# Exploring a nanobody's interface with a Kiloniella DUF1737 protein

The target is a DUF1737 domain-containing protein from Kiloniella: MLDVNRITNSEKGSEFQMKKYELVLEHSREDLNDKVTSLLNEGWDVCGSLIINRDDEGFPYFYQPMIKRD

The starting binder is a nanobody (VHH): QVQLVETGGGLVQPGGSLRLSCAASGFTFSDNFMGWARQVPGKGLEWVSYITYNGNTDYQDSVKGRFTISRDNAKSTVYLQMNSLKPEDTAVYYCATPIYSGSSTDPYMSWGQGTQVTVSS

Structure prediction before any mutation:
Amino acid sequence: MLDVNRITNSEKGSEFQMKKYELVLEHSREDLNDKVTSLLNEGWDVCGSLIINRDDEGFPYFYQPMIKRD
Amino acid sequence: QVQLVETGGGLVQPGGSLRLSCAASGFTFSDNFMGWARQVPGKGLEWVSYITYNGNTDYQDSVKGRFTISRDNAKSTVYLQMNSLKPEDTAVYYCATPIYSGSSTDPYMSWGQGTQVTVSS
């Protein structure tokens, strides 16, 4: 999908709203809950599914994509 | 340089106890997840317990209720208190911590050299 706003010469009074992305990584459900809640309270939103992986030894990795458009 | 040094292993009779220590250096200990894993003879390396930077813990089912992980951030040391030891707990025990390069989502695991625990009559 082409972003027309990035192609045009329009600039007067316009501000490109910067997106900020964070791939949150934590190693327990509790730490993930705390970190995600803190980011939600700072104006972040979840974007994408929670991913739970384990490494070869079985240690857990919780990934939560997050985005902010403030 | 990240360094992890395990101590406290040894020979113990079934039902006995041992306390393992892992002294860490070369990174900000209080910011890092710390884990214990073990290698049972003839098997691969598998996790036993971990403690996060916030102090949240978990345990493999086979050791839950018998083992306790803890950390002392002032001493940069993680501990594994092992009670009610069984012959199947015989293994080399390693401590581990992920190292985050800052450029990738996949951390690199750093490991100690291990300490032998033998539970036998």

The site spans the target's strand residues Leu25, Glu26, Asp55 and Phe59 to Tyr63, loop residues His27 and Glu57, and helix residues Glu30 and Asp31. The nanobody's framework meets Glu57 to Phe59, while its binding loops, CDR1 to CDR3, also reach Phe59 and spread across the site. Numbering is sequential along each chain and follows no antibody scheme.

Each step makes a mutation in the baseline, the best design so far. All structures and binding effects here are computed, and only experiments could confirm them.

## 1. What happens when Gly35 becomes asparagine?

With G35N, predicted affinity falls sharply, and the starting design remains the baseline. Gly35 in CDR1 just brushes the target's Phe59, and with asparagine there the binder cannot be placed reliably. There may be no room for a side chain.

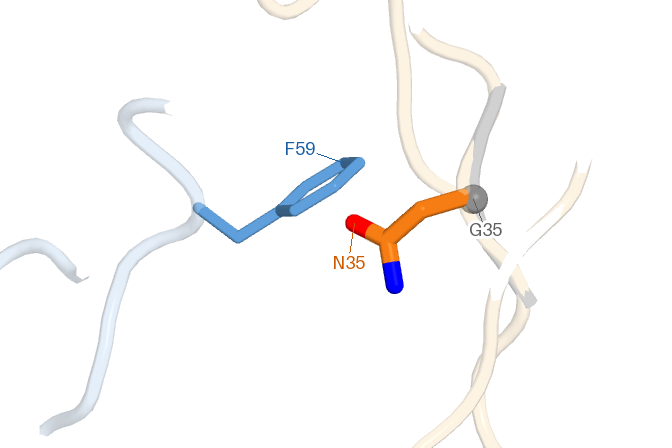
G35N overlaid on the baseline pose near target Phe59, with the old residue in gray, the new side chain in orange and target residues in blue. Dashes in these pictures mark polar contacts in a single prediction; the text follows the consensus of the predictions, so the two can differ.

## 2. How does tyrosine fare in place of Pro98?

P98Y is predicted to bind more tightly and becomes the baseline. Proline at this CDR3 position only grazes the target's His27. Tyrosine lies against His27 and Phe59 and hydrogen-bonds to the target's Asp55 and the backbone of Phe59. A ring tipped with a hydroxyl seems well suited to an aromatic patch with a polar edge.

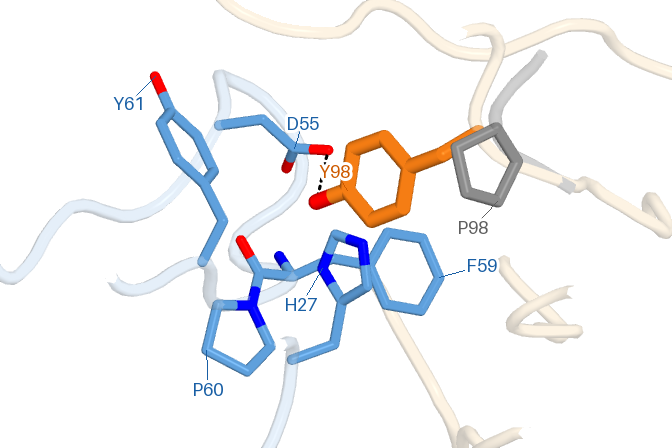
P98Y with target His27, Asp55 and Phe59.

## 3. What does phenylalanine do at position 105?

T105F leaves predicted affinity about the same and is not kept. Thr105 in CDR3 makes only glancing contact with the target's Tyr63, while Phe105 hydrogen-bonds to it through the binder's backbone. The ring itself finds no evident partner.

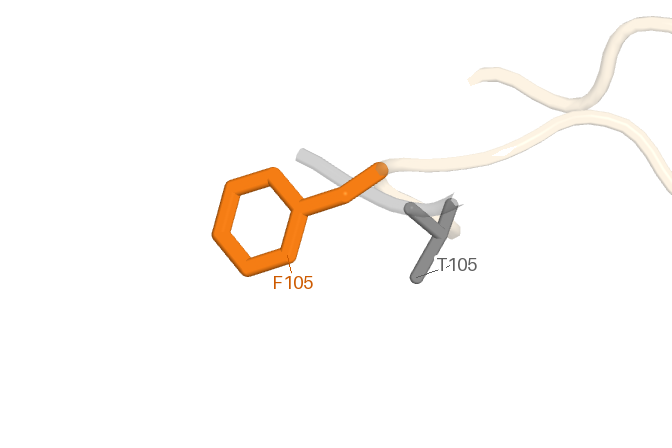
T105F, with no target residue close enough to be drawn.

## 4. What if Asp106 becomes asparagine?

D106N is predicted to bind about as tightly as the baseline, so aspartate stays. Asp106 in CDR3 hydrogen-bonds to the target's Tyr61 and Tyr63 and rests against Tyr61, whereas asparagine makes no lasting contact. The binder's Thr105 gains a backbone hydrogen bond to Tyr63, which may offset the loss.

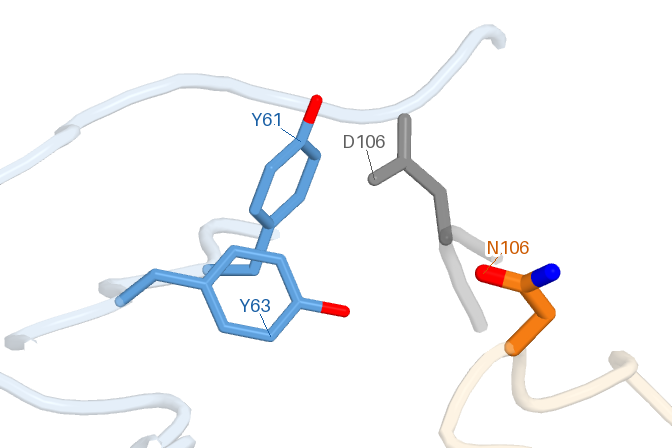
D106N with target Tyr61 and Tyr63.

## 5. How does serine compare with Phe33?

F33S is predicted to bind much more weakly and is dropped. Phe33 in CDR1 sits against the target's His27 and Phe59, and the serine variant has no dependable pose. A small polar side chain probably leaves a gap where these rings meet.

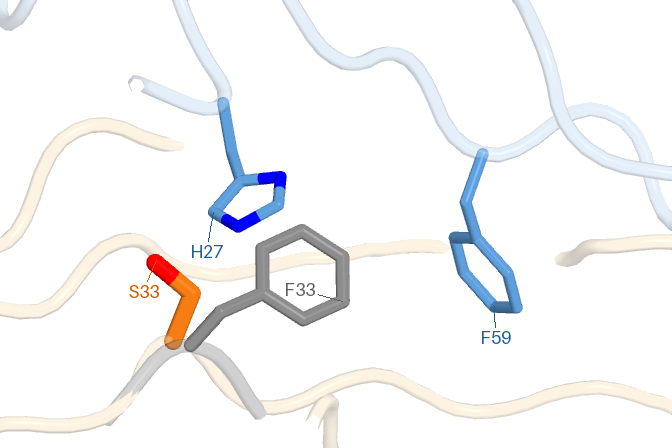
F33S overlaid on the baseline pose, with target His27 and Phe59.

## 6. What does lysine do in place of Tyr53?

Predicted affinity rises with Y53K, which joins P98Y in the baseline. Tyr53 in CDR2 leans on the target's Glu26 and hydrogen-bonds to it. Lysine forms a salt bridge instead, suggesting that this acidic residue is better served by an opposite charge than by a neutral ring.

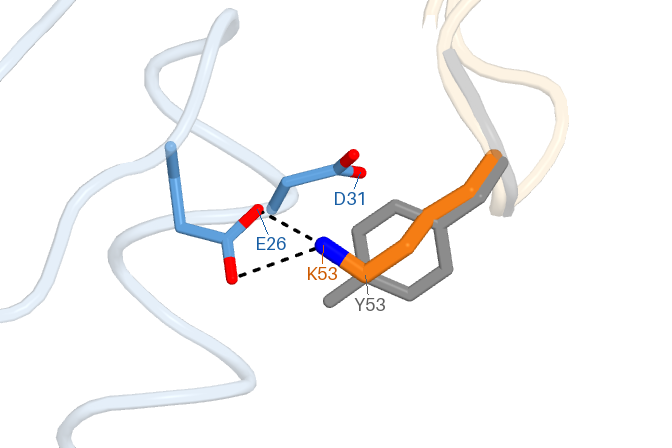
Y53K with target Glu26 and Asp31.

## 7. What happens when Thr52 becomes tyrosine?

T52Y brings a large fall in predicted affinity and is discarded. Thr52 in CDR2 nestles against the target's His27 and Asp31 and hydrogen-bonds to Asp31. With tyrosine, no convincing complex emerges. Both side chains carry a hydroxyl, but the ring is probably too bulky for this spot.

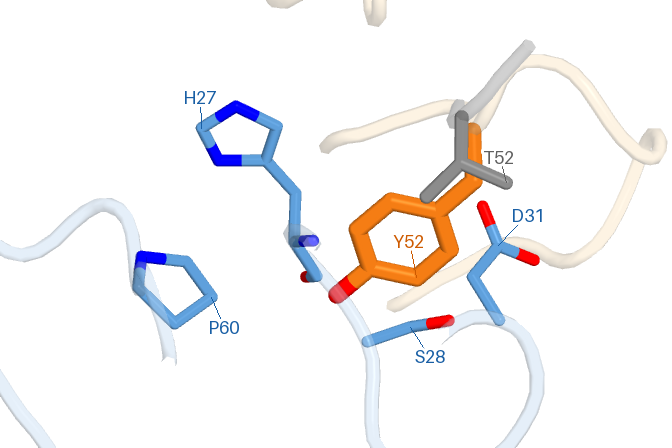
T52Y overlaid on the baseline pose, with target His27, Ser28, Asp31 and Pro60.

## 8. How does proline fare at position 105?

Predicted affinity is essentially unchanged by T105P, and threonine stays. In this baseline the binder's Thr105 has no persistent contact, while Pro105 makes a backbone hydrogen bond to the target's Tyr63. As with phenylalanine, gaining that bond brings no clear benefit.

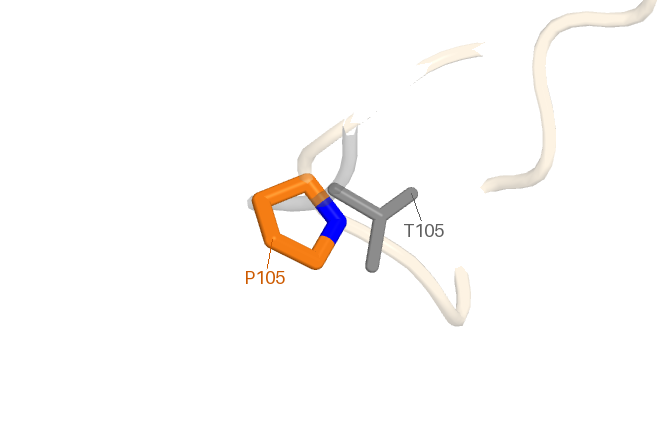
T105P, with no target residue near enough to be shown.

## 9. What if leucine replaces Met109?

M109L is predicted to bind more tightly and is carried forward with P98Y/Y53K. Both side chains at this CDR3 position rest against the target's Phe59, so the contacts do not explain the gain. Leucine is less flexible and may give up less freedom on binding.

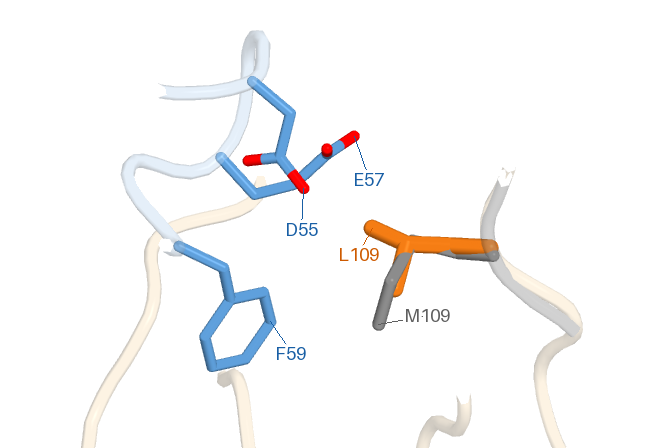
M109L with target Asp55, Glu57 and Phe59.

## 10. How does valine compare with Pro107?

Predicted affinity falls with P107V, so proline is retained. Pro107 in CDR3 fits against the target's Leu25 and Tyr61, whereas valine only skims Leu25 and Tyr63. The binder's Asp106 also loses its hydrogen bond to Tyr63. Proline's ring may both supply a nonpolar surface and hold the loop in shape.

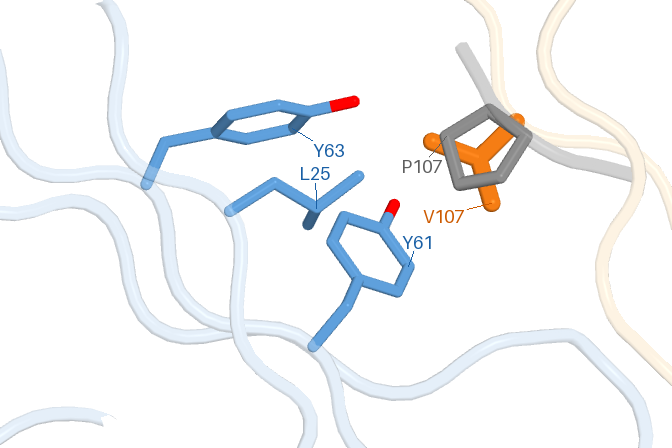
P107V with target Leu25, Tyr61 and Tyr63.

## 11. What does tyrosine do at position 33?

F33Y is predicted to bind far more weakly, and the baseline stands. Like phenylalanine, tyrosine contacts the target's His27 and Phe59. However, the binder's Tyr98 loses its packing against Phe59, while its Tyr50 gains contact with the target's Ser28. The added hydroxyl may push a closely fitted cluster of rings out of alignment.

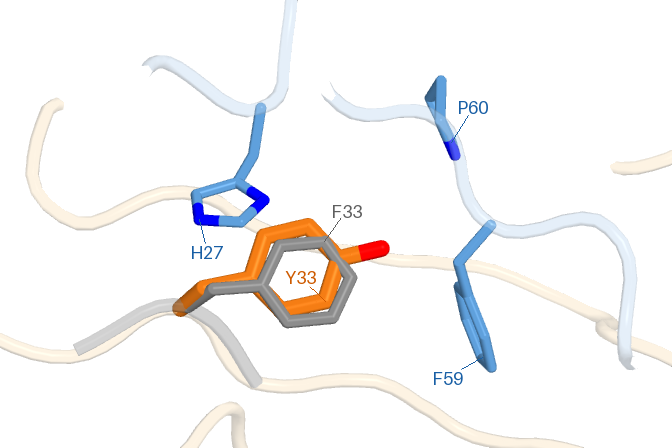
F33Y with target His27, Phe59 and Pro60.

## 12. What happens when Asn54 becomes glycine?

N54G is predicted to bind more weakly and is set aside. Asn54 in CDR2 lies against the target's Asp31. Glycine offers a backbone hydrogen bond instead, but the binder's Thr52 stops packing against Asp31. Looser contact and a more flexible loop may outweigh the new bond.

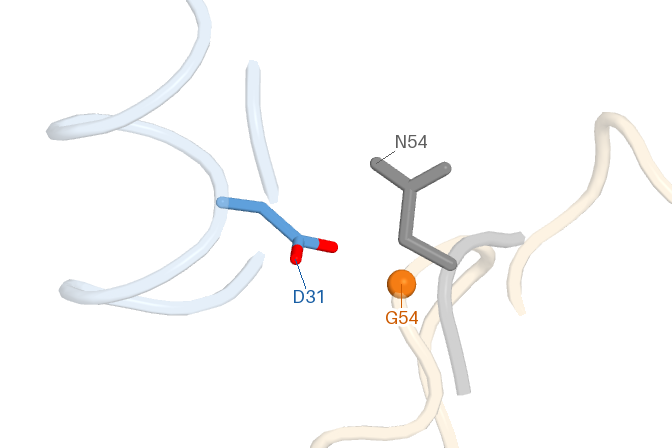
N54G with target Asp31.

## 13. How does methionine fare in place of Tyr98?

Predicted affinity falls steeply with Y98M, so tyrosine stays. Methionine still reaches the target's His27 but gives up tyrosine's contact with Phe59 and its hydrogen bond to Asp55. Together with step 2, this suggests that touching His27 is not enough, though neither step separates the ring's contribution from the hydroxyl's.

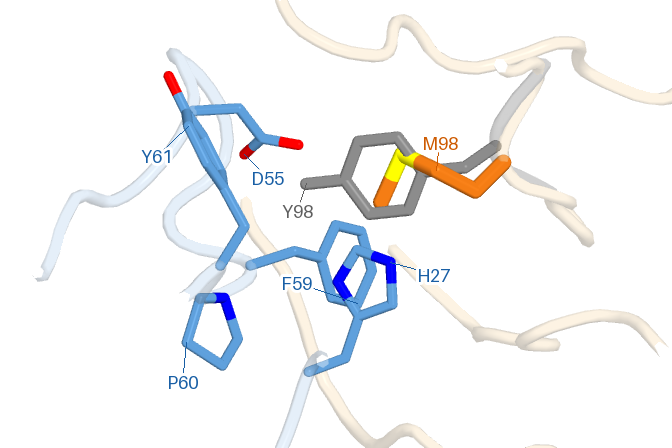
Y98M with target His27, Asp55 and Phe59.

## 14. What if glutamine replaces Thr52?

T52Q is predicted to bind much more weakly and is not adopted. Threonine's fit against the target's His27 and Asp31 gives way to an uncertain binding arrangement. Glutamine and tyrosine can both donate hydrogen bonds, so their shared result points to a need for a short side chain.

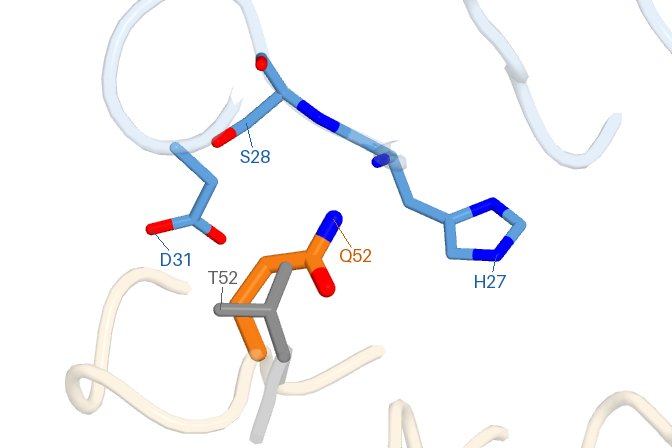
T52Q with target His27, Ser28 and Asp31.

## 15. What does glutamine do at position 35?

With G35Q, predicted affinity falls a long way, and glycine remains. The binder's Gly35 lightly touches the target's Phe59, while the glutamine variant yields no trustworthy pose. This echoes asparagine and fits the idea of a cramped space, although only these polar amides are tested.

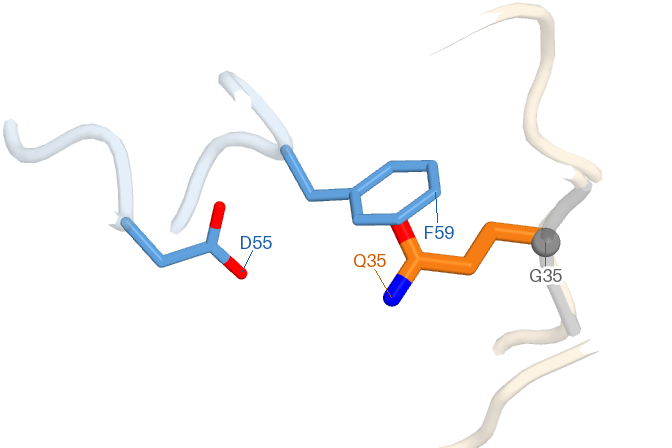
G35Q overlaid on the baseline pose, with target Asp55 and Phe59.

## 16. How does serine at position 33 fare in the current baseline?

F33S is again predicted to bind far more weakly and is dropped. Without the binder's ring against the target's His27 and Phe59, the complex cannot be modelled with confidence. Y53K and M109L, added since step 5, do not make up for it.

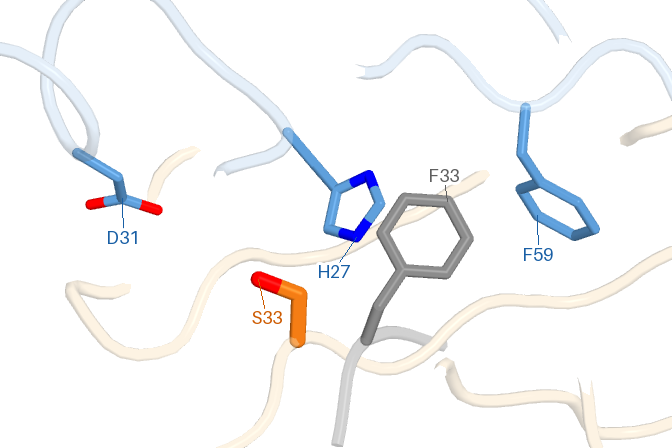
F33S with target His27, Asp31 and Phe59.

## 17. What happens when Phe33 becomes arginine?

F33R causes a large fall in predicted affinity, leaving the baseline as it is. Phenylalanine sits against the target's His27 and Phe59, but arginine leaves the binder's placement in doubt. A long, charged side chain seems a poor substitute for a nonpolar ring here.

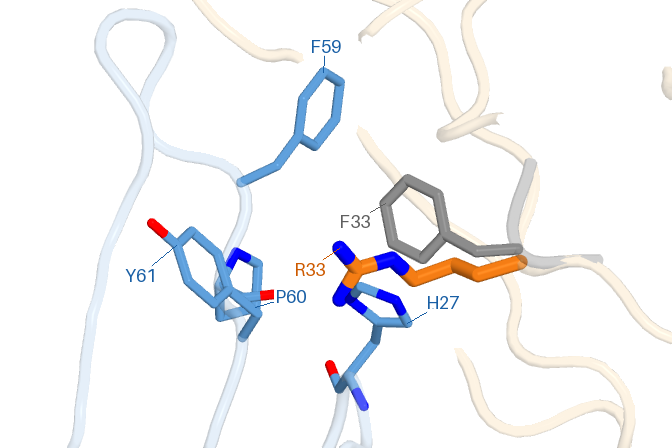
F33R overlaid on the baseline pose, with target His27, Phe59, Pro60 and Tyr61.

## 18. How does methionine compare with Tyr100?

Y100M is predicted to bind more weakly and is not kept. Tyr100 in CDR3 rests on the target's Leu25 and hydrogen-bonds to His27. Methionine loses that bond and only brushes Leu25, and the binder's Asp106 loses its bond to the target's Tyr63. Tyrosine's mix of ring and hydroxyl appears to suit this surface better.

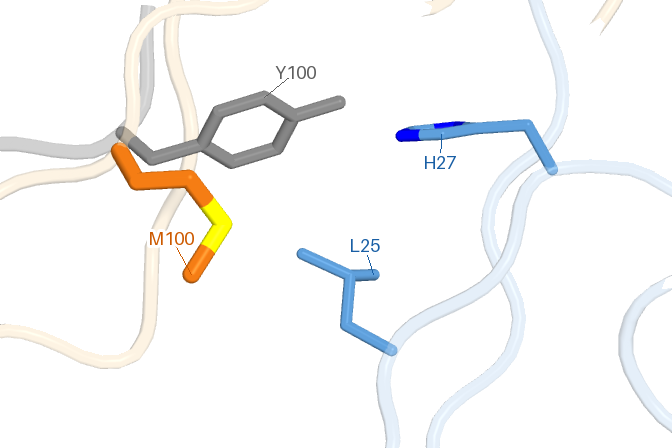
Y100M with target Leu25 and His27.

## Which design comes out best?

The best design carries Y53K/P98Y/M109L: QVQLVETGGGLVQPGGSLRLSCAASGFTFSDNFMGWARQVPGKGLEWVSYITKNGNTDYQDSVKGRFTISRDNAKSTVYLQMNSLKPEDTAVYYCATYIYSGSSTDPYLSWGQGTQVTVSS

It is predicted to bind much more tightly than the starting nanobody, though confidence in its modelled interface is only moderate.

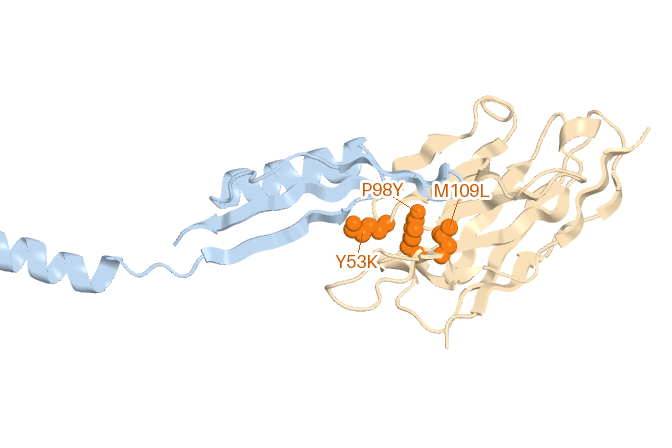
The whole final complex, with the target in pale blue, the binder in pale orange and the side chains changed by Y53K/P98Y/M109L as orange spheres.

## What does this target want from a binder?

The predictions favor close packing around the target's His27 and Phe59. On the binder, that means phenylalanine at 33, leucine over methionine at 109, and tyrosine at 98, which also reaches the target's Asp55. The binder's Ala37, Leu45, Trp47, Tyr50 and Trp111 cradle the target from Glu57 to Pro60, but their preferences are untested.

Around that core, the predictions favor lysine at binder position 53 opposite the target's Glu26, and the compact, polar Thr52 and Asn54 against the target's Asp31. In CDR3, the rings of Tyr100 and Pro107 cover the target's Leu25. Binder positions 105 and 106 tolerate the mutations tried, without clear gain.

The binder changes to avoid are amide side chains at 35, longer side chains at 52, glycine at 54, valine at 107 and methionine at 98 or 100. Position 33 deserves particular care, since even an added hydroxyl is predicted to weaken binding greatly.